The target was a bacterial anti-sigma factor antagonist.

Target sequence: MSSHIKESSLQDGKIQVLKLKGNFVGGDETDELQNTIKKLSEEGNLKLVIDLGEVSYLNSSALGVLISAHANYTKREGKVKLCQLNKNLENLFVITKLSLIFDTYPSEMEAVASFSD

Starting minibinder sequence: DQILQDNIQLIRRLIRTVRKLKAKAGPENARYIRRLLKLFRATLRELRAQAGLPPGTDEYEQPDPDDDQ

A model of the two together, with the target as the first chain:
Amino acid sequence: MSSHIKESSLQDGKIQVLKLKGNFVGGDETDELQNTIKKLSEEGNLKLVIDLGEVSYLNSSALGVLISAHANYTKREGKVKLCQLNKNLENLFVITKLSLIFDTYPSEMEAVASFSD
Amino acid sequence: DQILQDNIQLIRRLIRTVRKLKAKAGPENARYIRRLLKLFRATLRELRAQAGLPPGTDEYEQPDPDDDQ
């Protein structure tokens, strides 16, 4: 079990959830995130929730991983959704304009429910 | 102020990172990423203006050769 990423699945594997923990600053933890998302994408996942509730900080490399994931899922007509951003992460997303790109939700449950549109 | 300068550097690093992503992307993803880069360059210009810096003097304000004219 990774100390930085907990994977779970819902709805018979149709929704994958990644719960991230700690700081993602371009090291092994960020590489692990990238590789995990790549694995899920190669397995055909189209509905991904990334729970940031235990994430303190994301640097530009980590944001790049999220952007790449969003582009890949969008190309396949899937979606990457984020949830539980703390105030600092919300401000970061506003400043970078990523709030205009990513669907974000207050909770994991709300992010999962949003796929029923 | 220091917060503003930190945000400028964050956007510059994002643009650099995302340009690398564009270089590896297929045509459809590259189009998506070019739109994102336009947004990031606009953000950089806005932040630099707030800092009193001259417009058009940061290399990351310039589009890549592939971007719209």

All structures and binding outcomes described here were computed, not measured.

The first trial combined the binder substitutions Leu21Ser and Tyr32His, and ranked worse than the starting design, which remained the parent (the best design so far). Leu21, on helix 1, had rested against the target's Gly64 and Ser68, while Tyr32, on helix 2, had hydrogen-bonded to target His70 and touched Ala71. Smaller, more polar side chains may have covered these patches poorly, but the variant could not be placed reliably on the target.

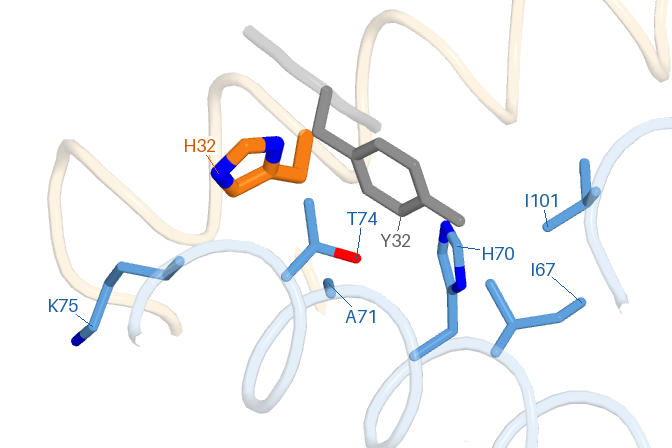
Tyr32His, with the old side chain in gray, the new one in orange, and target residues including His70 and Ala71 in blue. These views use one predicted model apiece and draw its polar contacts as dashes; the discussion ignores those that don't recur across predictions.

Thr43Tyr was disfavored by the calculation. In the parent, this helix 2 threonine lay against the target's Lys97. An aromatic ring may have fitted badly there, although no dependable model of the complex emerged to show it.

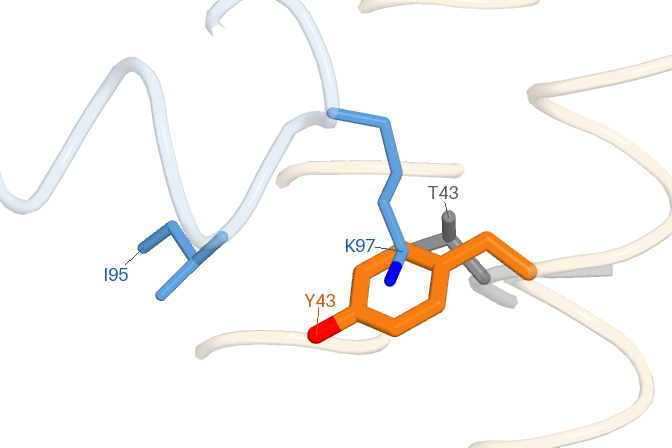
Thr43Tyr beside target Ile95 and Lys97.

Thr43Leu, at the same position, ranked worse than the parent. Leucine removed the hydroxyl and moved the side chain's branch point outward. With the binding geometry again uncertain, the fate of the contact with target Lys97 was unknown.

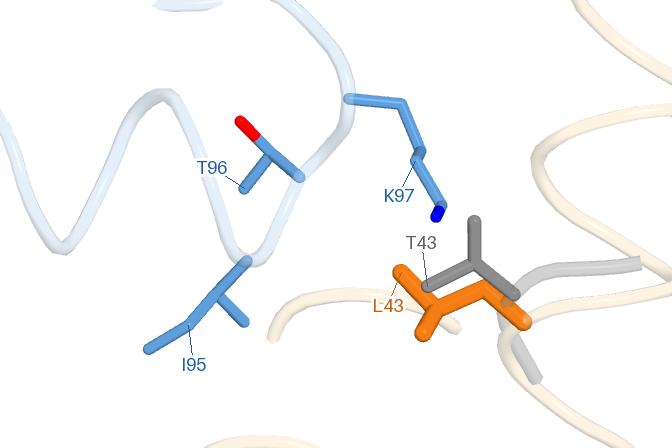
Thr43Leu with target Ile95, Thr96 and Lys97.

Leu21Tyr and Leu39Ser together ranked worse. They put a bulky ring where leucine had met target Gly64 and Ser68, and shortened a side chain that had reached target Lys97, Leu100 and Ile101. Either could have been responsible, and the new complex was too uncertain to interpret.

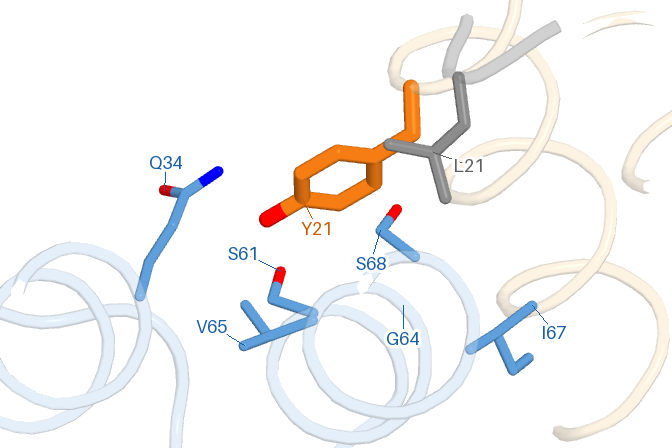
Leu21Tyr near target Gly64, Val65 and Ser68.

Leu10Phe ranked better and became the parent. On helix 1, leucine had touched the target's Leu92 and Thr96; phenylalanine kept both and also reached Asn59, Ser60 and Leu63. The broader hydrophobic ring probably filled space that leucine had left open, outweighing the loss of packing between binder Thr43 and target Lys97.

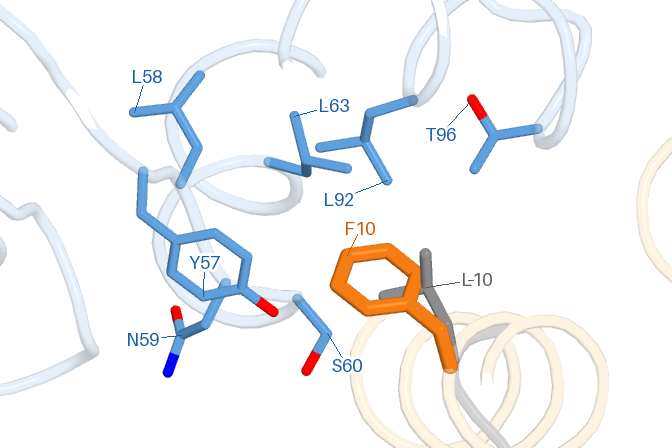
Leu10Phe among target Asn59, Ser60, Leu63, Leu92 and Thr96.

The next trial paired Arg19Lys with Leu39Phe, and the calculation disfavored it. Binder position 19 made no lasting contact with the target in either form. At position 39, leucine had leaned on target Lys97, which phenylalanine only grazed. A poorer fit of the rigid ring was plausible, though the two substitutions were not separated.

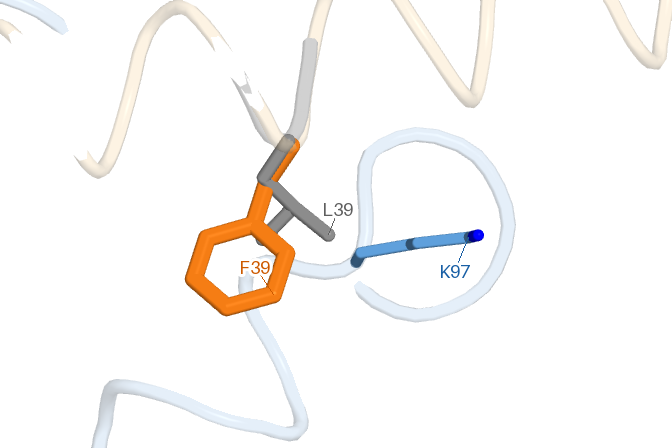
Leu39Phe next to target Lys97.

Tried alone, Leu21Tyr ranked worse. Leucine touched target Gly64 in this parent, and tyrosine extended the contact to Val65 and Ser68, so touching more of the target did not make a better design. Glycine lets a neighboring helix approach closely, and a large ring may have been awkward in so narrow a gap.

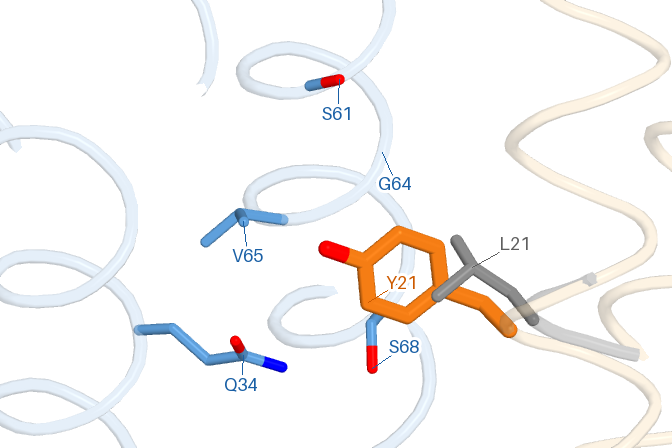
Leu21Tyr with target Ser61, Gly64, Val65 and Ser68.

Arg13Glu ranked far better and was carried forward. Both side chains merely brushed the target's Ser60, so their own contacts did not explain the size of the gain. However, binder Thr17, one helical turn away, now settled against Ser60. Reversing the charge may have improved the electrostatics of the arginine-rich helix 1 or the way it sat on the target.

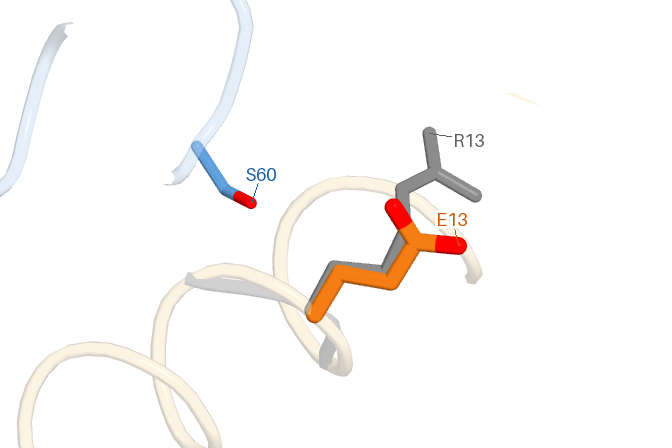
Arg13Glu near target Ser60.

With Thr17Gln and Leu36Trp, the design ranked far worse than its new parent. Glutamine touched target Ser60 and Ser61 but lacked threonine's hydrogen bond to Ser60. Tryptophan kept leucine's contacts with target Ile67 and Ile101 and added His70, while binder Asn29 lost its hydrogen bond to target Asn72. Either larger side chain could have disturbed the fit.

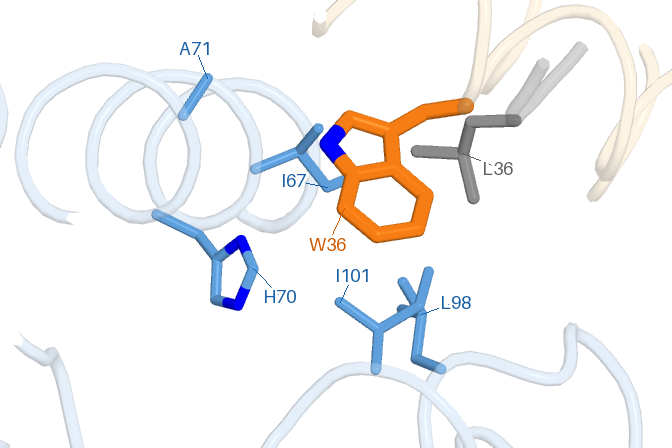
Leu36Trp among target Ile67, His70 and Ile101.

Leu36Ile plus Phe40Trp was strongly disfavored. Isoleucine held on to target Ile101 but lost Ile67. Tryptophan preserved phenylalanine's packing against target Ile67 and Leu98 and added a hydrogen bond to the backbone of Thr96, yet the bond from binder Asn29 to target Asn72 disappeared. The new hydrogen bond apparently could not compensate for reshaping this hydrophobic face of helix 2.

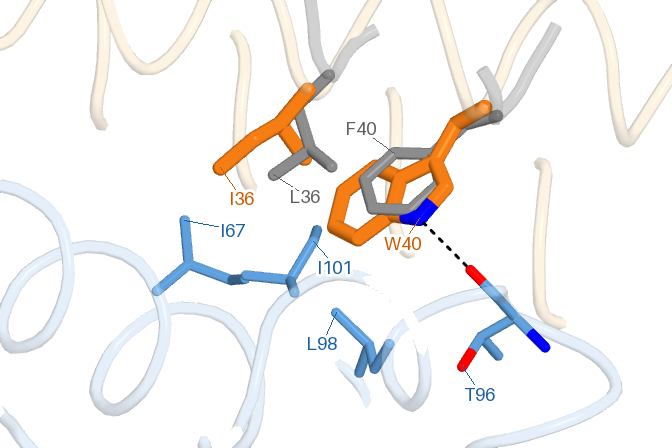
Phe40Trp and Leu36Ile with target Ile67, Thr96, Leu98 and Ile101.

Tyr32Phe was favored by the calculation and joined the parent. Removing the hydroxyl cost the hydrogen bond to target His70, but the ring stayed against His70 and Ala71 and now reached Ile101. Elsewhere, binder Phe10 drew away from target Ser60. Nonpolar packing seemed to matter more at position 32 than the hydrogen bond, perhaps because a hydroxyl must give up water to enter an interface.

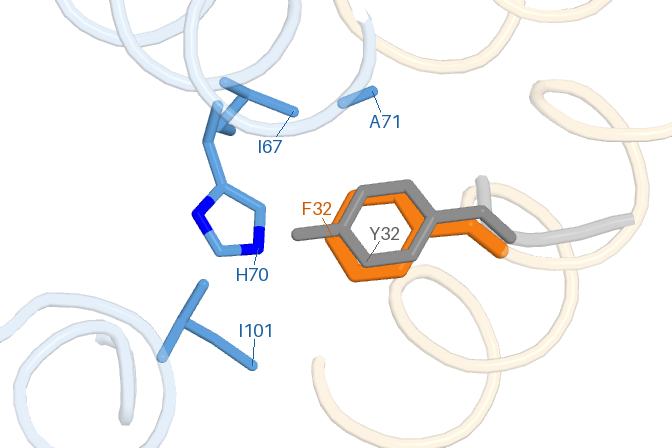
Tyr32Phe beside target Ile67, His70, Ala71 and Ile101.

The combination of Phe32Val and Thr43Lys ranked far worse. Valine retained only target Ala71, giving up His70 and Ile101, whereas lysine pressed against target Ile95 and Lys97, which threonine had only skimmed. Binder Phe10, Ile11 and Phe40 gained packing, but Thr17 and Asn29 lost their hydrogen bonds to the target. The missing ring was a likely cause, though lysine's positive charge near Lys97 may have contributed.

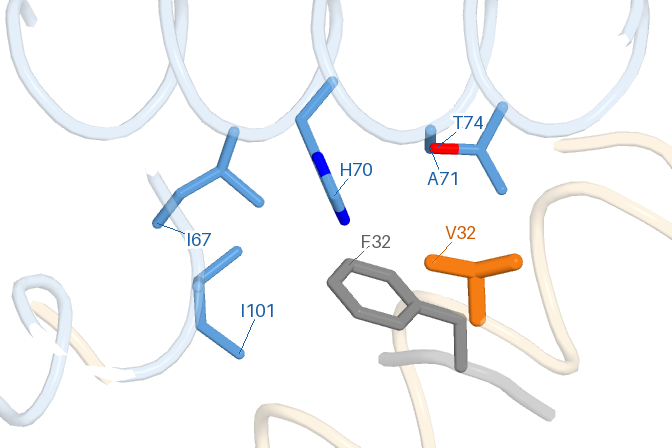
Phe32Val with target His70, Ala71 and Ile101.

Thr43Ile left the ranking essentially unchanged, so the parent kept threonine. Glancing contacts with target Ile95 and Lys97 gave way to firmer ones with Thr96 and Lys97. Isoleucine, like threonine, branches next to the backbone, which might explain why it was tolerated when leucine and tyrosine were not, although those were tried in an earlier parent.

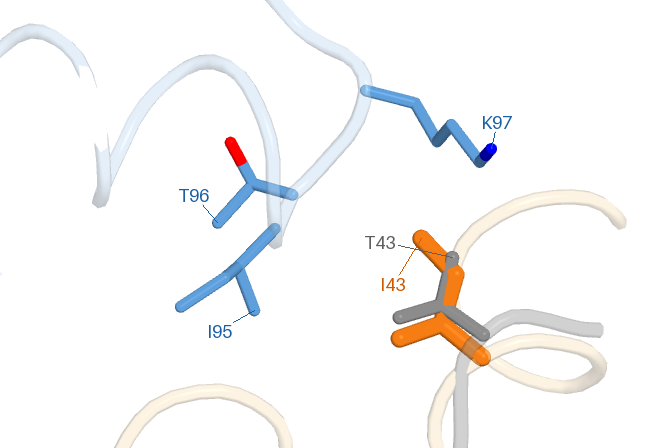
Thr43Ile near target Ile95, Thr96 and Lys97.

Phe32Pro was heavily disfavored. Where the ring had covered target His70, Ala71 and Ile101, proline scarcely reached Ala71. Binder Asn29 also lost its hydrogen bond to target Asn72, although binder Phe10 regained target Ser60. Proline lacks the backbone amide hydrogen that helices use, so it may have distorted helix 2 as well as removing the ring.

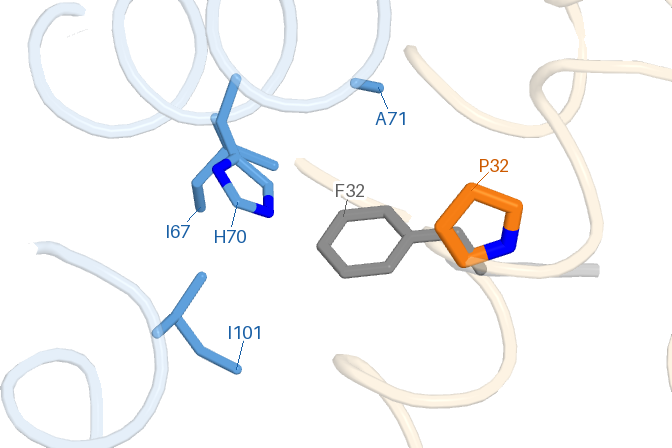
Phe32Pro alongside target Ile67, His70, Ala71 and Ile101.

For Thr17Asn, the ranking was far worse. Threonine had both packed against and hydrogen-bonded to target Ser60. Asparagine bonded to Ser60 and Ser61 but lost the packing, while binder Phe10 picked up contact with Ser60. This site probably rewarded threonine's compact shape and methyl group more than additional polar bonds.

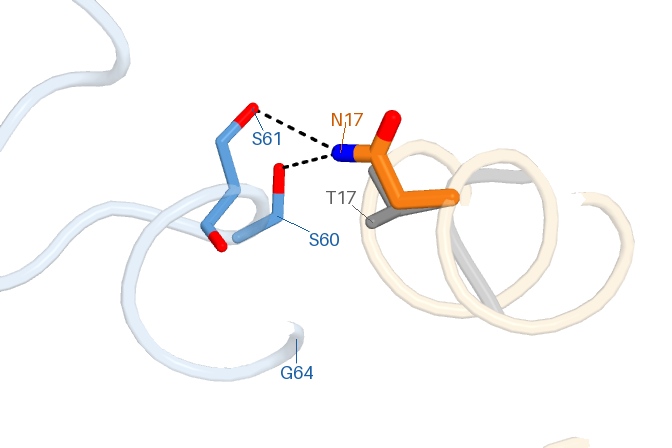
Thr17Asn with target Ser60, Ser61 and Gly64.

Ile11Gln and Ile33Tyr together ranked better, and both passed into the parent. Isoleucine at position 11 had rested on target Thr96, whereas glutamine only brushed Ile95 and Thr96. Position 33, previously without a stable contact, now lightly touched target Ile67, Ser68 and Ala71. The clearer gains lay elsewhere: binder Glu28 formed a salt bridge with target Lys75, and binder Phe32 and Leu39 reached target Ile67 and Leu100, respectively. Helix 2 may have seated itself better, but neither substitution could be credited alone.

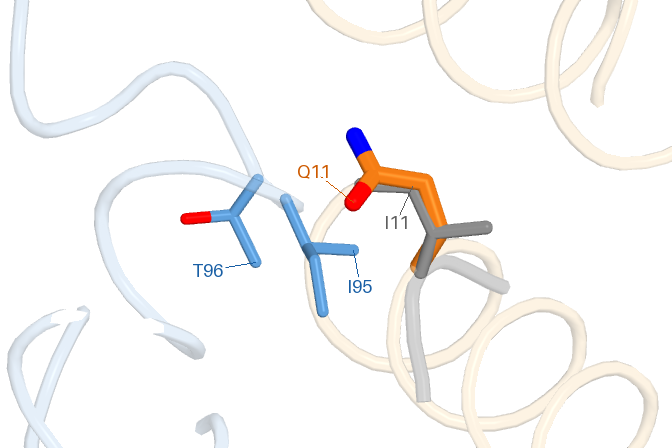
Ile11Gln beside target Ile95 and Thr96.

A trial of Leu14Ala with Tyr33Phe ranked far worse. Leu14 had nestled against target Ser60, Leu63 and Thr96, while alanine hardly reached even Ser60. Position 33 remained a marginal contact. Binder Gln11 and Leu21 gained packing, but Asn29 lost its hydrogen bond to target Asn72. A cavity left by the leucine was a plausible explanation, though the lost tyrosine hydroxyl could also have mattered.

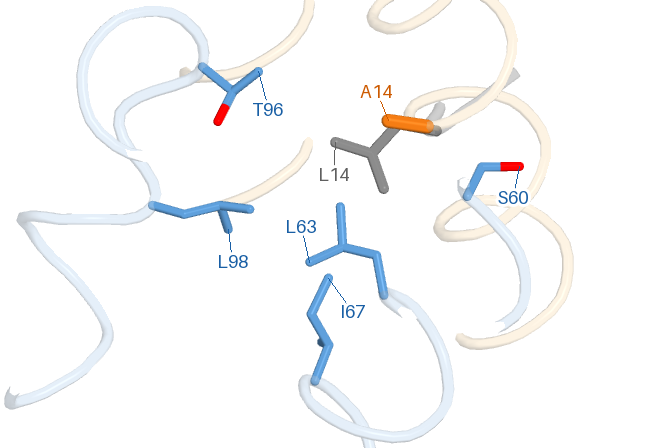
Leu14Ala among target Ser60, Leu63 and Thr96.

Phe40Asp ranked about level with the parent and was not kept. Phenylalanine had lain against target Ile67 and Leu98, whereas aspartate made no persistent contact. Binder Leu21 gained target Ile67, and binder Leu39 lost target Leu100. The contacts did not explain why exchanging a hydrophobic ring for a charge made so little difference.

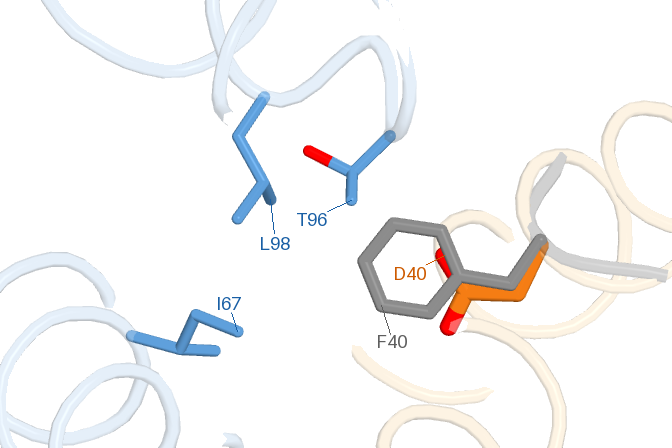
Phe40Asp near target Ile67, Thr96 and Leu98.

The best design overall carried Leu10Phe, Ile11Gln, Arg13Glu, Tyr32Phe and Ile33Tyr. It ranked far better than the start, and its interface was predicted with confidence.

Final minibinder sequence: DQILQDNIQFQRELIRTVRKLKAKAGPENARFYRRLLKLFRATLRELRAQAGLPPGTDEYEQPDPDDDQ

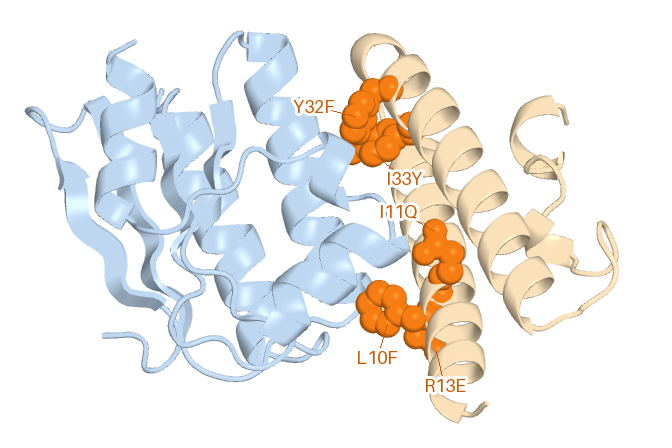
The final complex, with the target in pale blue, the binder in pale orange, and side chains that differ from the start as orange spheres.

Against this target, the predictions favored closely fitted, mostly hydrophobic side chains on two binder helices. Helix 1 did best with an aromatic ring at position 10 and leucine at 14, both against target Leu63 and Thr96, a compact threonine at 17 near target Ser60, and leucine at 21 over target Gly64. Glutamate was strongly preferred to arginine at 13 despite little direct contact, and Gln11 was favored jointly with Tyr33 of helix 2.

On helix 2, the predictions favored a nonpolar ring at 32 against target Ile67, His70 and Ala71. The best design also kept Leu36 against target Ile67 and Ile101, Leu39 against target Lys97 and Leu100, and threonine at 43, where isoleucine served about as well. Around this core, binder Glu28 and Glu46 formed salt bridges with target Lys75 and Lys97, and binder Asn29 hydrogen-bonded to target Asn72, a bond missing from several of the poorest variants. Phe40 touched the target but appeared replaceable.

The calculations argued against tyrosine at 21, tyrosine or leucine at 43, proline at 32 and asparagine at 17. Less certainly, because the substitutions came in pairs, they also argued against shrinking Leu14 or reshaping Leu36 and Leu39. Extra contacts or hydrogen bonds alone were no guarantee of better predicted binding.